Antibody Fv variants against a bacterial reactive intermediate/imine deaminase

The target is a bacterial reactive intermediate/imine deaminase, with this sequence: MVAGELVFTSGQIGIDPKTSEMVEGGFEAQAEQVLRNLAAVLEAAGSDMSQVLKTTVFLADMDDFNKMNEIYRRHFKEDPPARSTVQVARLPRNARIEIEAVALVRK

The starting antibody Fv, numbered sequentially along each chain, is: VH: QVQLVQSGAEVKKPGASVKVSCKASGYTLDGAYINWVRQAPGQGLEWMGLIDTEIGTTNYAQKLQGRVTMTTDTSTSTAYMELRSLRSDDTAVYYCARRPSDSPFYYWGQGTLVTVSS VL: DIQMTQSPSSLSASVGDRVTITCKASQNIDNKVGWYQQKPGKAPKRLIYSNKPSQSGVPSRFSGSGSGTEFTLTISNLQPEDFATYYCQQHYSKQKTFGQGTKLEIK

Computed backbone of the complex, before any changes:
């Protein structure tokens, strides 16, 4: 198999690209924005969410895991990528969630 | 409970500058946005700008671009707003408001009256 | 800049009434609207963000609705402490803008 180039994203947090501000609305709003930001970064790199091989999810509080799962499932439907989820002491900008991904470039 | 305590009232002449302080009591400023909002006598609220307390980036109202500077001093948990080249229509009560990155609740200072008169 | 046009500019009502205040945006701002209450001589207080209560202490008689360009603050069962000036603000763009305000007075 000829493998496409790999895309490595930086960690995405719930920053609204229109304002450069963390979205209001707590964990759920941040998680939705993180996944939209991830999709946009992948598209800009010639990839998309269906090409993602691996994600790493960083949570400020593991009690948000079920909420994270519900939202994550809507963005990774069939054949979801491998995933690691960990709780951290603190995230940049006091974020509630951060996600990074490794994906294939589309051919 | 977060409290924001602002500096006292000031009287200035046209052409001068004013620097209003906003000190967070009992908490640090980090992980938040400090907004500055003013209100001329008998008038509505006007957003002046904000500063990201973690990375120091600012976003100023276009009307005030070039005349306003917003800063923070994390060692004293204090935010500052400086308005230069004052005019009589800058007479207003100036408020700081803190929005934590992880919360929708705004915390407001008590307001600082700045009077600009000749 | 996105203009926020509030109506009415003033309103008289009695304790127990239901009132509505509207705010029109000059462009689509999704649901990125906040509603603020201000009493004379006091700092403003945010009641509603993106049609949700700003915190658990906001009385349930305050509700926000709308999306796109037209937004409504509804206050049901008015109480004496609700007589104040109300402002909408858009937080859709970097340039935050307030509406002109609506003064709610006792009849």
């Amino acid at each position: 198999m000829v493998a496409g180039e790999l895309v490595f994203t930086s960690g995405q947090i719930g920053i609204d690209p229109k304002t450069s501000e963390m979205v209001e609305g707590g964990f759920e709003a941040q998680a939705e924005q993180v996944l939209r930001n991830l999709a946009a970064v992948l598209e800009a790199a010639g990839s998309d969410m269906s090409q993602v091989l691996k994600t790493t999810v960083f949570l400020a509080d593991m009690d948000d895991f079920n909420k994270m799962n519900e939202i994550y499932r809507r963005h990774f439907k069939e054949d979801p990528p491998a995933r690691s989820t960990v709780q951290v002491a603190r995230l940049p900008r006091n974020a509630r969630i951060e996600i990074e991904a490794v994906a294939l470039v589309r051919k | 409970q977060v409290q924001l305590v602002q500096s006292g009232a000031e009287v200035k002449k046209p052409g001068a500058s004013v620097k209003v302080s906003c000190k967070a009591s009992g908490y640090t400023l980090d992980g938040a946005y400090i907004n500055w909002v003013r209100q001329a006598p008998g008038q509505g609220l006007e957003w002046m700008g904000l500063i990201d307390t973690e990375i120091g980036t600012t976003n100023y109202a276009q009307k005030l671009q070039g005349r306003v500077t917003m800063t923070t001093d994390t060692s004293t948990s204090t935010a500052y707003m400086e308005l230069r080249s004052l005019r009589s229509d800058d007479t207003a009560v100036y408020y700081c408001a803190r929005r934590p990155s992880d919360s929708p609740f705004y915390y407001w200072g008590q307001g600082t009256l700045v009077t600009v008169s000749s | 800049d996105i203009q926020m046009t509030q109506s009415p500019s003033s309103l008289s009502a009695s304790v127990g009434d239901r009132v509505t205040i509207t705010c029109k945006a000059s462009q689509n701002i999704d649901n990125k609207v906040g509603w603020y209450q201000q009493k004379p001589g006091k700092a403003p207080k945010r009641l509603i963000y993106s049609n949700k209560p700003s915190q658990s202490g906001v009385p349930s008689r305050f509700s926000g609705s709308g999306s796109g360009t037209e937004f409504t603050l509804t206050i049901s069962n008015l109480q004496p402490e609700d007589f104040a000036t109300y402002y909408c603000q858009q937080h859709y763009s970097k340039q935050k803008t307030f509406g002109q305000g609506t003064k709610l007075e006792i009849k």

Every structure here, and every gain, loss or tie in binding, is a computational estimate rather than a measurement.

Variant 1. Upon VH R99->V and VH S101->T, the complex is predicted to form less readily than with the starting design, our first reference. In that design, VH R99 makes a salt bridge with target E24 and hydrogen-bonds to the target M22 backbone, while VH S101 bonds to target Q30 and R93. The variant has no reliable pose to inspect, but valine can supply neither arginine's charge nor its reach, a plausible cost.

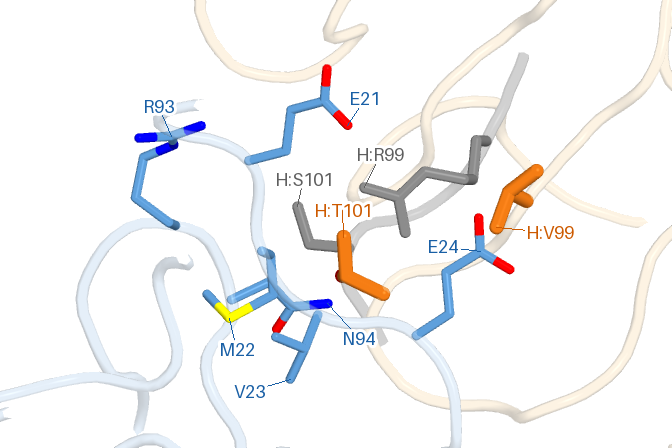
VH R99->V and S101->T near target M22, E24 and R93, with old side chains gray, new ones orange and target residues blue. Here and below, any dashes link polar atoms that lie close in one sampled model; the text follows the consensus of the predictions, so the two can differ.

Variant 2. Predicted binding after VH E54->Y and VL S93->I is better than that of the reference. In CDR-H2, the glutamate's salt bridge to target R90 and hydrogen bond to the target R93 backbone give way to a ring lying against target P92 and R93. Proline and arginine both offer good surfaces for an aromatic ring, which may repay the loss. VL I93 only grazes target K18 and T19. We carry both mutations forward.

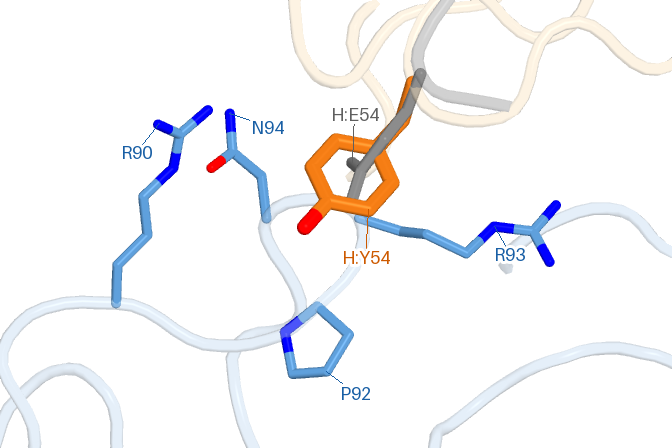
VH E54->Y beside target R90, P92 and R93.

Variant 3. With VH Y54->E and VH D102->N, the modelled affinity seems lower than the reference's. The restored glutamate bonds to the target R93 backbone again, but it loses the P92 contact and does not recover the R90 salt bridge. VH N102, now uncharged, hardly reaches target R96, against which the aspartate rested. Either loss could matter, and we keep variant 2.

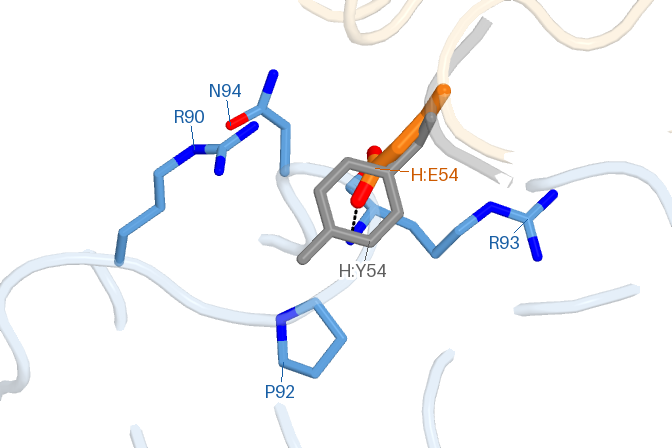
VH Y54->E beside target R90, P92 and R93.

Variant 4. Swapped into the reference, VH G31->N and VL P53->R boost predicted binding. Where glycine only skimmed the target, the CDR-H1 asparagine rests on target R93 and hydrogen-bonds to its backbone. VL R53 just reaches target G25. VH Y33 also gains a bond to target R93, although VH D30 loses a salt bridge to target R90. Closer engagement of R93 may explain the gain, and this becomes our reference.

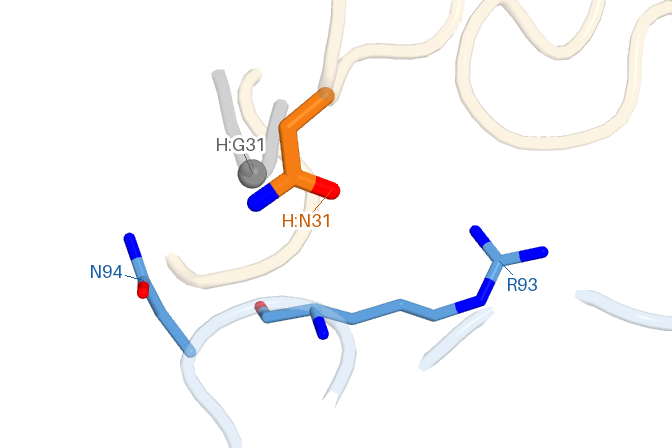
VH G31->N beside target R93 and N94.

Variant 5. Upon VH N31->R, VH Y33->V and VH D102->Q, the complex is expected to form far less readily. In the reference, VH N31 and Y33 both bond to target R93, Y33 also engages target E21 and M22, and VH D102 lies against target N94. No trustworthy pose emerges. Valine presumably cannot span the tyrosine's partners, and a new arginine may be unwelcome beside R93.

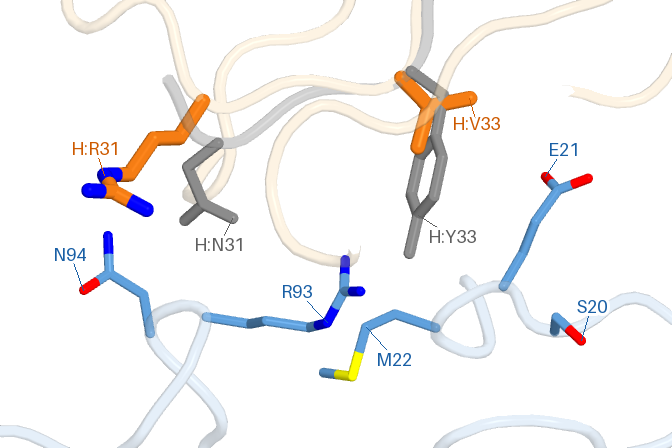
VH Y33->V and N31->R, overlaid on the reference pose, near target E21, M22 and R93.

Variant 6. Computed binding after VH S101->A and VL H91->Y is on par with the reference. Alanine settles against target M22, which the serine only brushed, and the longer VL Y91 reaches target E24 with a hydrogen bond. VH D102 also gains a bond to target N94. These extra contacts bring no clear benefit, so we stay with variant 4.

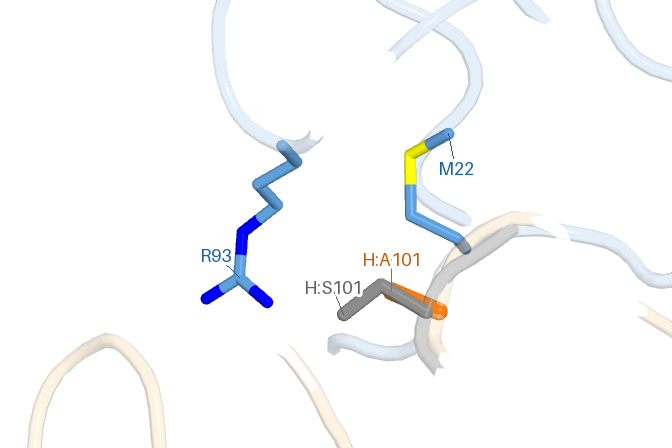
VH S101->A beside target M22 and R93.

Variant 7. The variant with VH Y54->H and VH Y106->H appears to have far lower predicted affinity. VH H54 still lies against target R93, while VH H106 loses the tyrosine's faint contact with target E24. Nearby, VH N31 loses its bond to the target R93 backbone. A smaller ring may support that region less well, but these modest changes do not fully explain so large a drop.

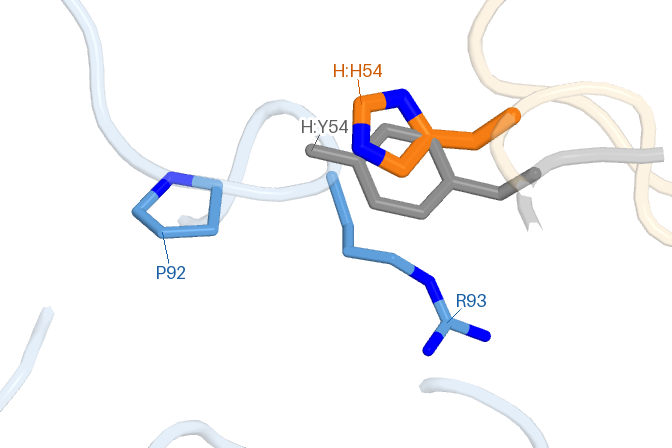
VH Y54->H beside target P92 and R93.

Variant 8. Introduced into the reference, VH I55->Q and VL Y49->K severely impair modelled binding. VH I55 has only a glancing contact with target R93, whereas VL Y49, a framework residue, lies against target E24. Lysine might look like a natural partner for glutamate, yet the variant cannot be placed with confidence. Perhaps the flat ring matters more here than another charge, though the glutamine could also be responsible.

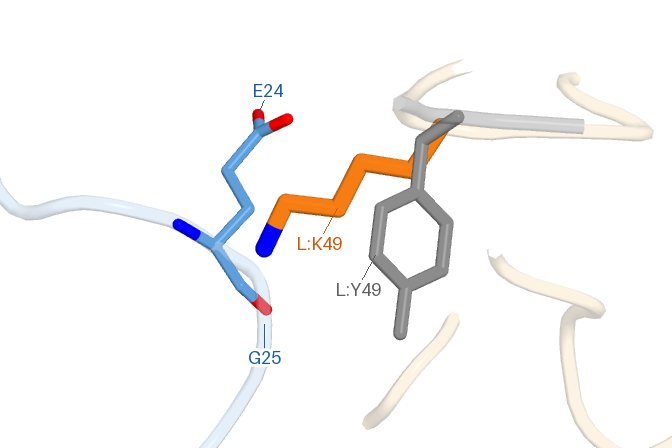
VL Y49->K, overlaid on the reference pose, near target E24 and G25.

Variant 9. Upon VL S50->K and VL K94->L, the complex is predicted to form much less readily. In the reference, VL S50 has no persistent target contact, and VL K94, in CDR-L3, leans on target T19. The mutations add bulk and charge at the first site and remove charge at the second. With the variant's pose uncertain, contacts cannot tell us which matters.

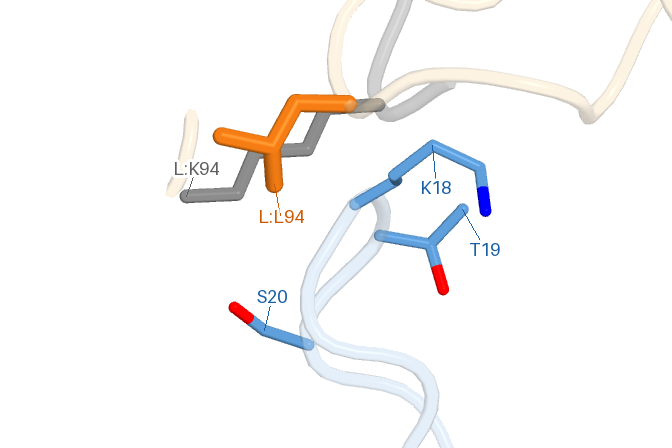
VL K94->L beside target K18, T19 and S20.

Variant 10. Expected binding after VH N31->L, VH Y33->M and VL K94->Y is far worse than the reference's, and no dependable pose is found. Leucine and methionine lack the polar groups with which VH N31 and Y33 can bond to target R93 and M22. That is a plausible cause, and it leaves us unable to judge the VL tyrosine near target T19 separately.

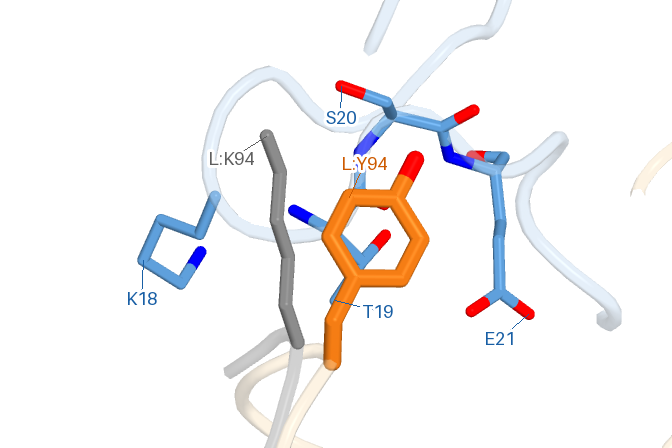
VL K94->Y, overlaid on the reference pose, near target K18, T19 and S20.

Variant 11. With VH Y33->F, VH Y106->A and VL I93->L, computed affinity looks far lower. Phenylalanine keeps the ring that lies on target E21 but lacks the hydroxyl for bonding to target M22 and R93. The other two original residues touch the target only lightly. The pose is unresolved, so we can only suspect the hydroxyl; removing the large VH Y106 could also unsettle CDR-H3.

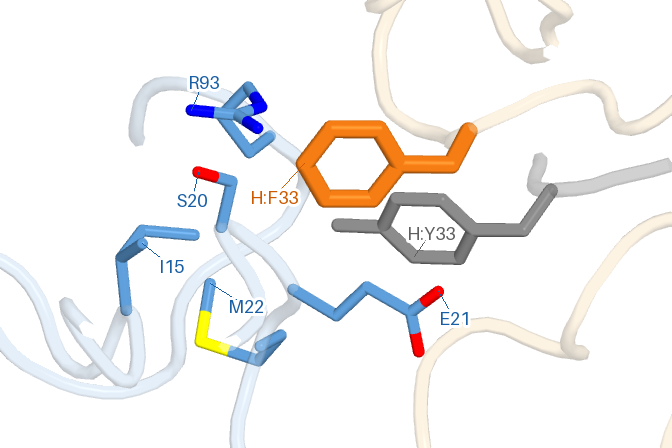
VH Y33->F beside target E21, M22 and R93.

Variant 12. Placed in the reference, VH I55->V and VL Y92->R leave predicted binding about the same. Valine grazes target R93 just as isoleucine does. VL R92 keeps the tyrosine's contact with target K18 and adds a salt bridge to target D16, but it also brings positive charge close to that lysine. Attraction and repulsion may cancel, and variant 4 remains the reference.

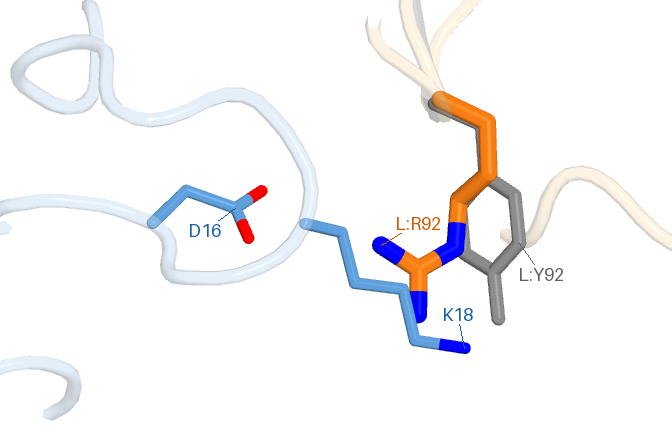
VL Y92->R beside target D16 and K18.

Variant 13. Upon VH L50->D, VH Y54->F and VL S50->P, the modelled complex forms less readily. VH F54 preserves the contact with target R93, and VL P50 gains one with target E24. However, VH D50 puts a negative charge next to target E21, where leucine made a light, neutral contact. That repulsion is a reasonable suspect, though the missing hydroxyl at VH 54 may contribute.

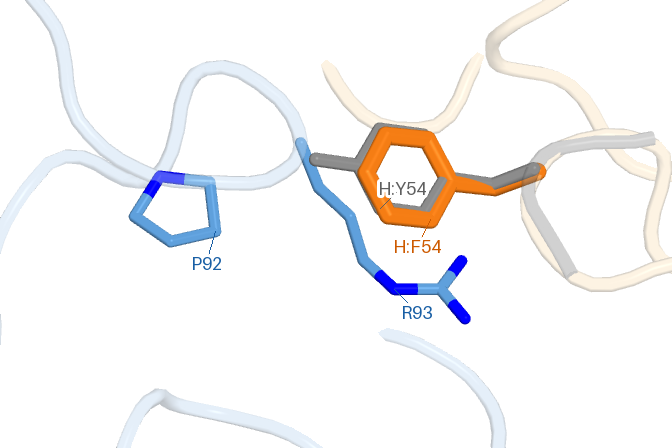
VH Y54->F beside target P92 and R93.

Variant 14. Predicted binding after VH R99->Y and VL K94->W is much worse than the reference's. By now VH R99 forms salt bridges with both target E21 and E24, besides bonding to the M22 backbone. Tyrosine cannot balance those acids, and tryptophan adds considerable bulk near target T19. As in variant 1, losing the arginine accompanies the loss of a credible pose.

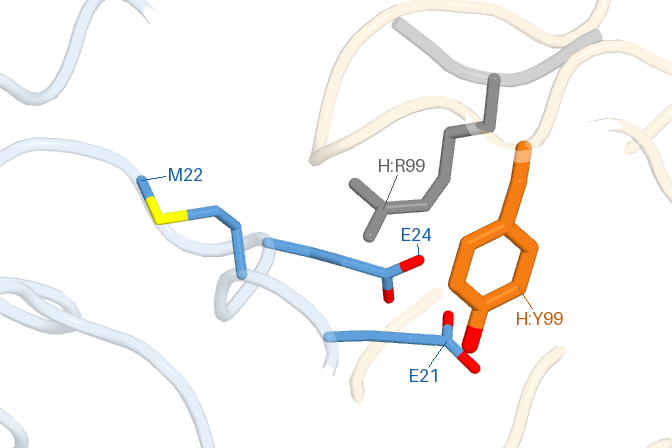
VH R99->Y, overlaid on the reference pose, near target E21, M22 and E24.

Variant 15. The variant carrying VH Y54->D and VH D102->V seems to have far lower computed affinity, and its placement is uncertain. It removes the ring lying on target R93 and puts a branched, nonpolar residue beside the polar target N94. As in variant 3, an acid at VH 54 seems a poor substitute for tyrosine, although both variants also alter VH D102.

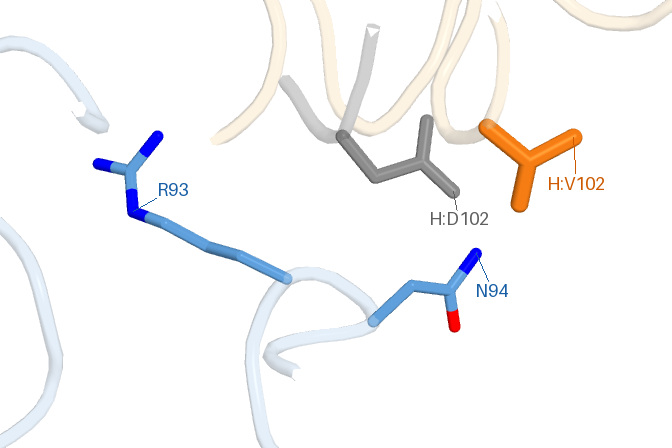
VH D102->V, overlaid on the reference pose, near target R93 and N94.

Variant 16. Swapped into the reference, VH S101->N and VH D102->E sharply impair expected binding. The asparagine makes fuller contact with target M22 and R93, and the glutamate still lies against target N94. Yet VH N31 loses its bond to the target R93 backbone, as in variant 7. Two longer side chains in CDR-H3 may crowd this loop of the target out of position.

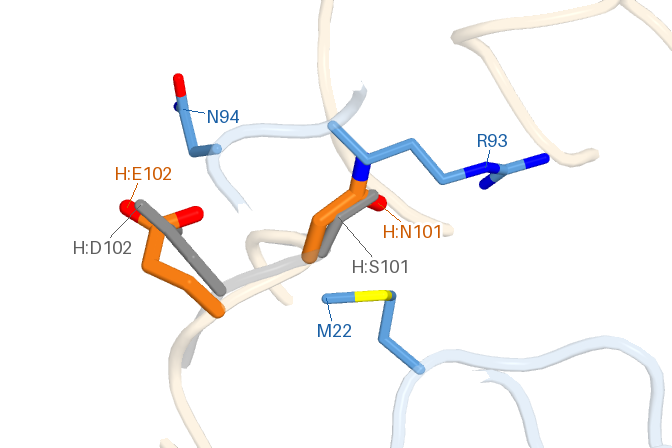
VH S101->N and D102->E beside target M22, R93 and N94.

Variant 17. Upon VH A32->D, VH P104->D and VL K94->Y, the complex is predicted to form more readily. VL Y94 keeps the contact with target T19 and adds a backbone-to-backbone hydrogen bond with target K18. VH D104 bonds to the target G25 backbone, despite sitting near the like-charged E24. VH 32 makes no lasting target contact either way. Elsewhere, VH S101 bonds to target R93 and VH L50 closes on target E21. The new bonds may outweigh the repulsion, and we keep all three mutations. The same VL tyrosine appears in variant 10, so it is tolerated in at least one setting.

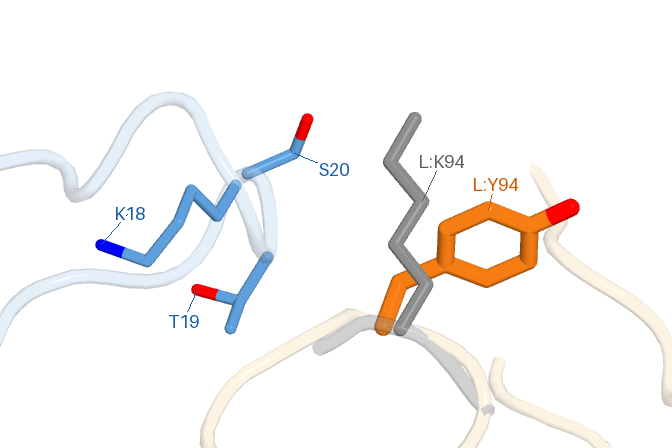
VL K94->Y beside target K18, T19 and S20.

Variant 17 is the best design overall, with far better predicted binding than the start and a moderately confident interface. It carries VH G31->N, A32->D, E54->Y and P104->D, together with VL P53->R, S93->I and K94->Y.

Its sequence is: VH: QVQLVQSGAEVKKPGASVKVSCKASGYTLDNDYINWVRQAPGQGLEWMGLIDTYIGTTNYAQKLQGRVTMTTDTSTSTAYMELRSLRSDDTAVYYCARRPSDSDFYYWGQGTLVTVSS VL: DIQMTQSPSSLSASVGDRVTITCKASQNIDNKVGWYQQKPGKAPKRLIYSNKRSQSGVPSRFSGSGSGTEFTLTISNLQPEDFATYYCQQHYIYQKTFGQGTKLEIK

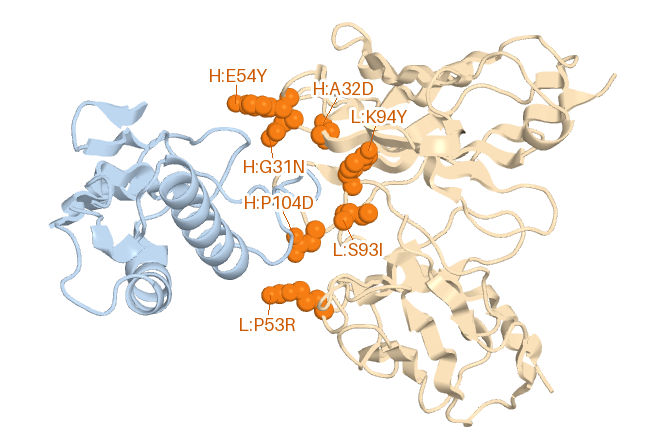
The whole final complex, with the target pale blue, the binder pale orange and side chains that differ from the start as orange spheres.

So what does this target want? The predictions favor gripping two of its loops, K18 to G26 and P92 to N94, though no mutation here is tested alone. Around target R93, they favor a hydrogen-bonding amide at VH 31, an acid at VH 52 and tyrosine at VH 54, with a small residue at VH 101 and aspartate at VH 102 beside target N94. Tyrosine at VH 33 links the two loops.

For target E21 and E24, they favor positive partners in VH R99, VL R46 and VL K96, supported by neutral contacts from VH L50 and VL Y49. At the edges, VL Y92 and Y94 cover target K18 and T19, while VH D104 and VL R53 meet target G25.

The predictions argue against replacing VH Y33, Y54 or R99, lengthening VH 101 and 102 together, or placing an acid at VH 50. An added salt bridge or contact does not by itself bring a predicted gain; all three improvements keep the central residues VH Y33, D52 and R99 and reshape the contacts around them.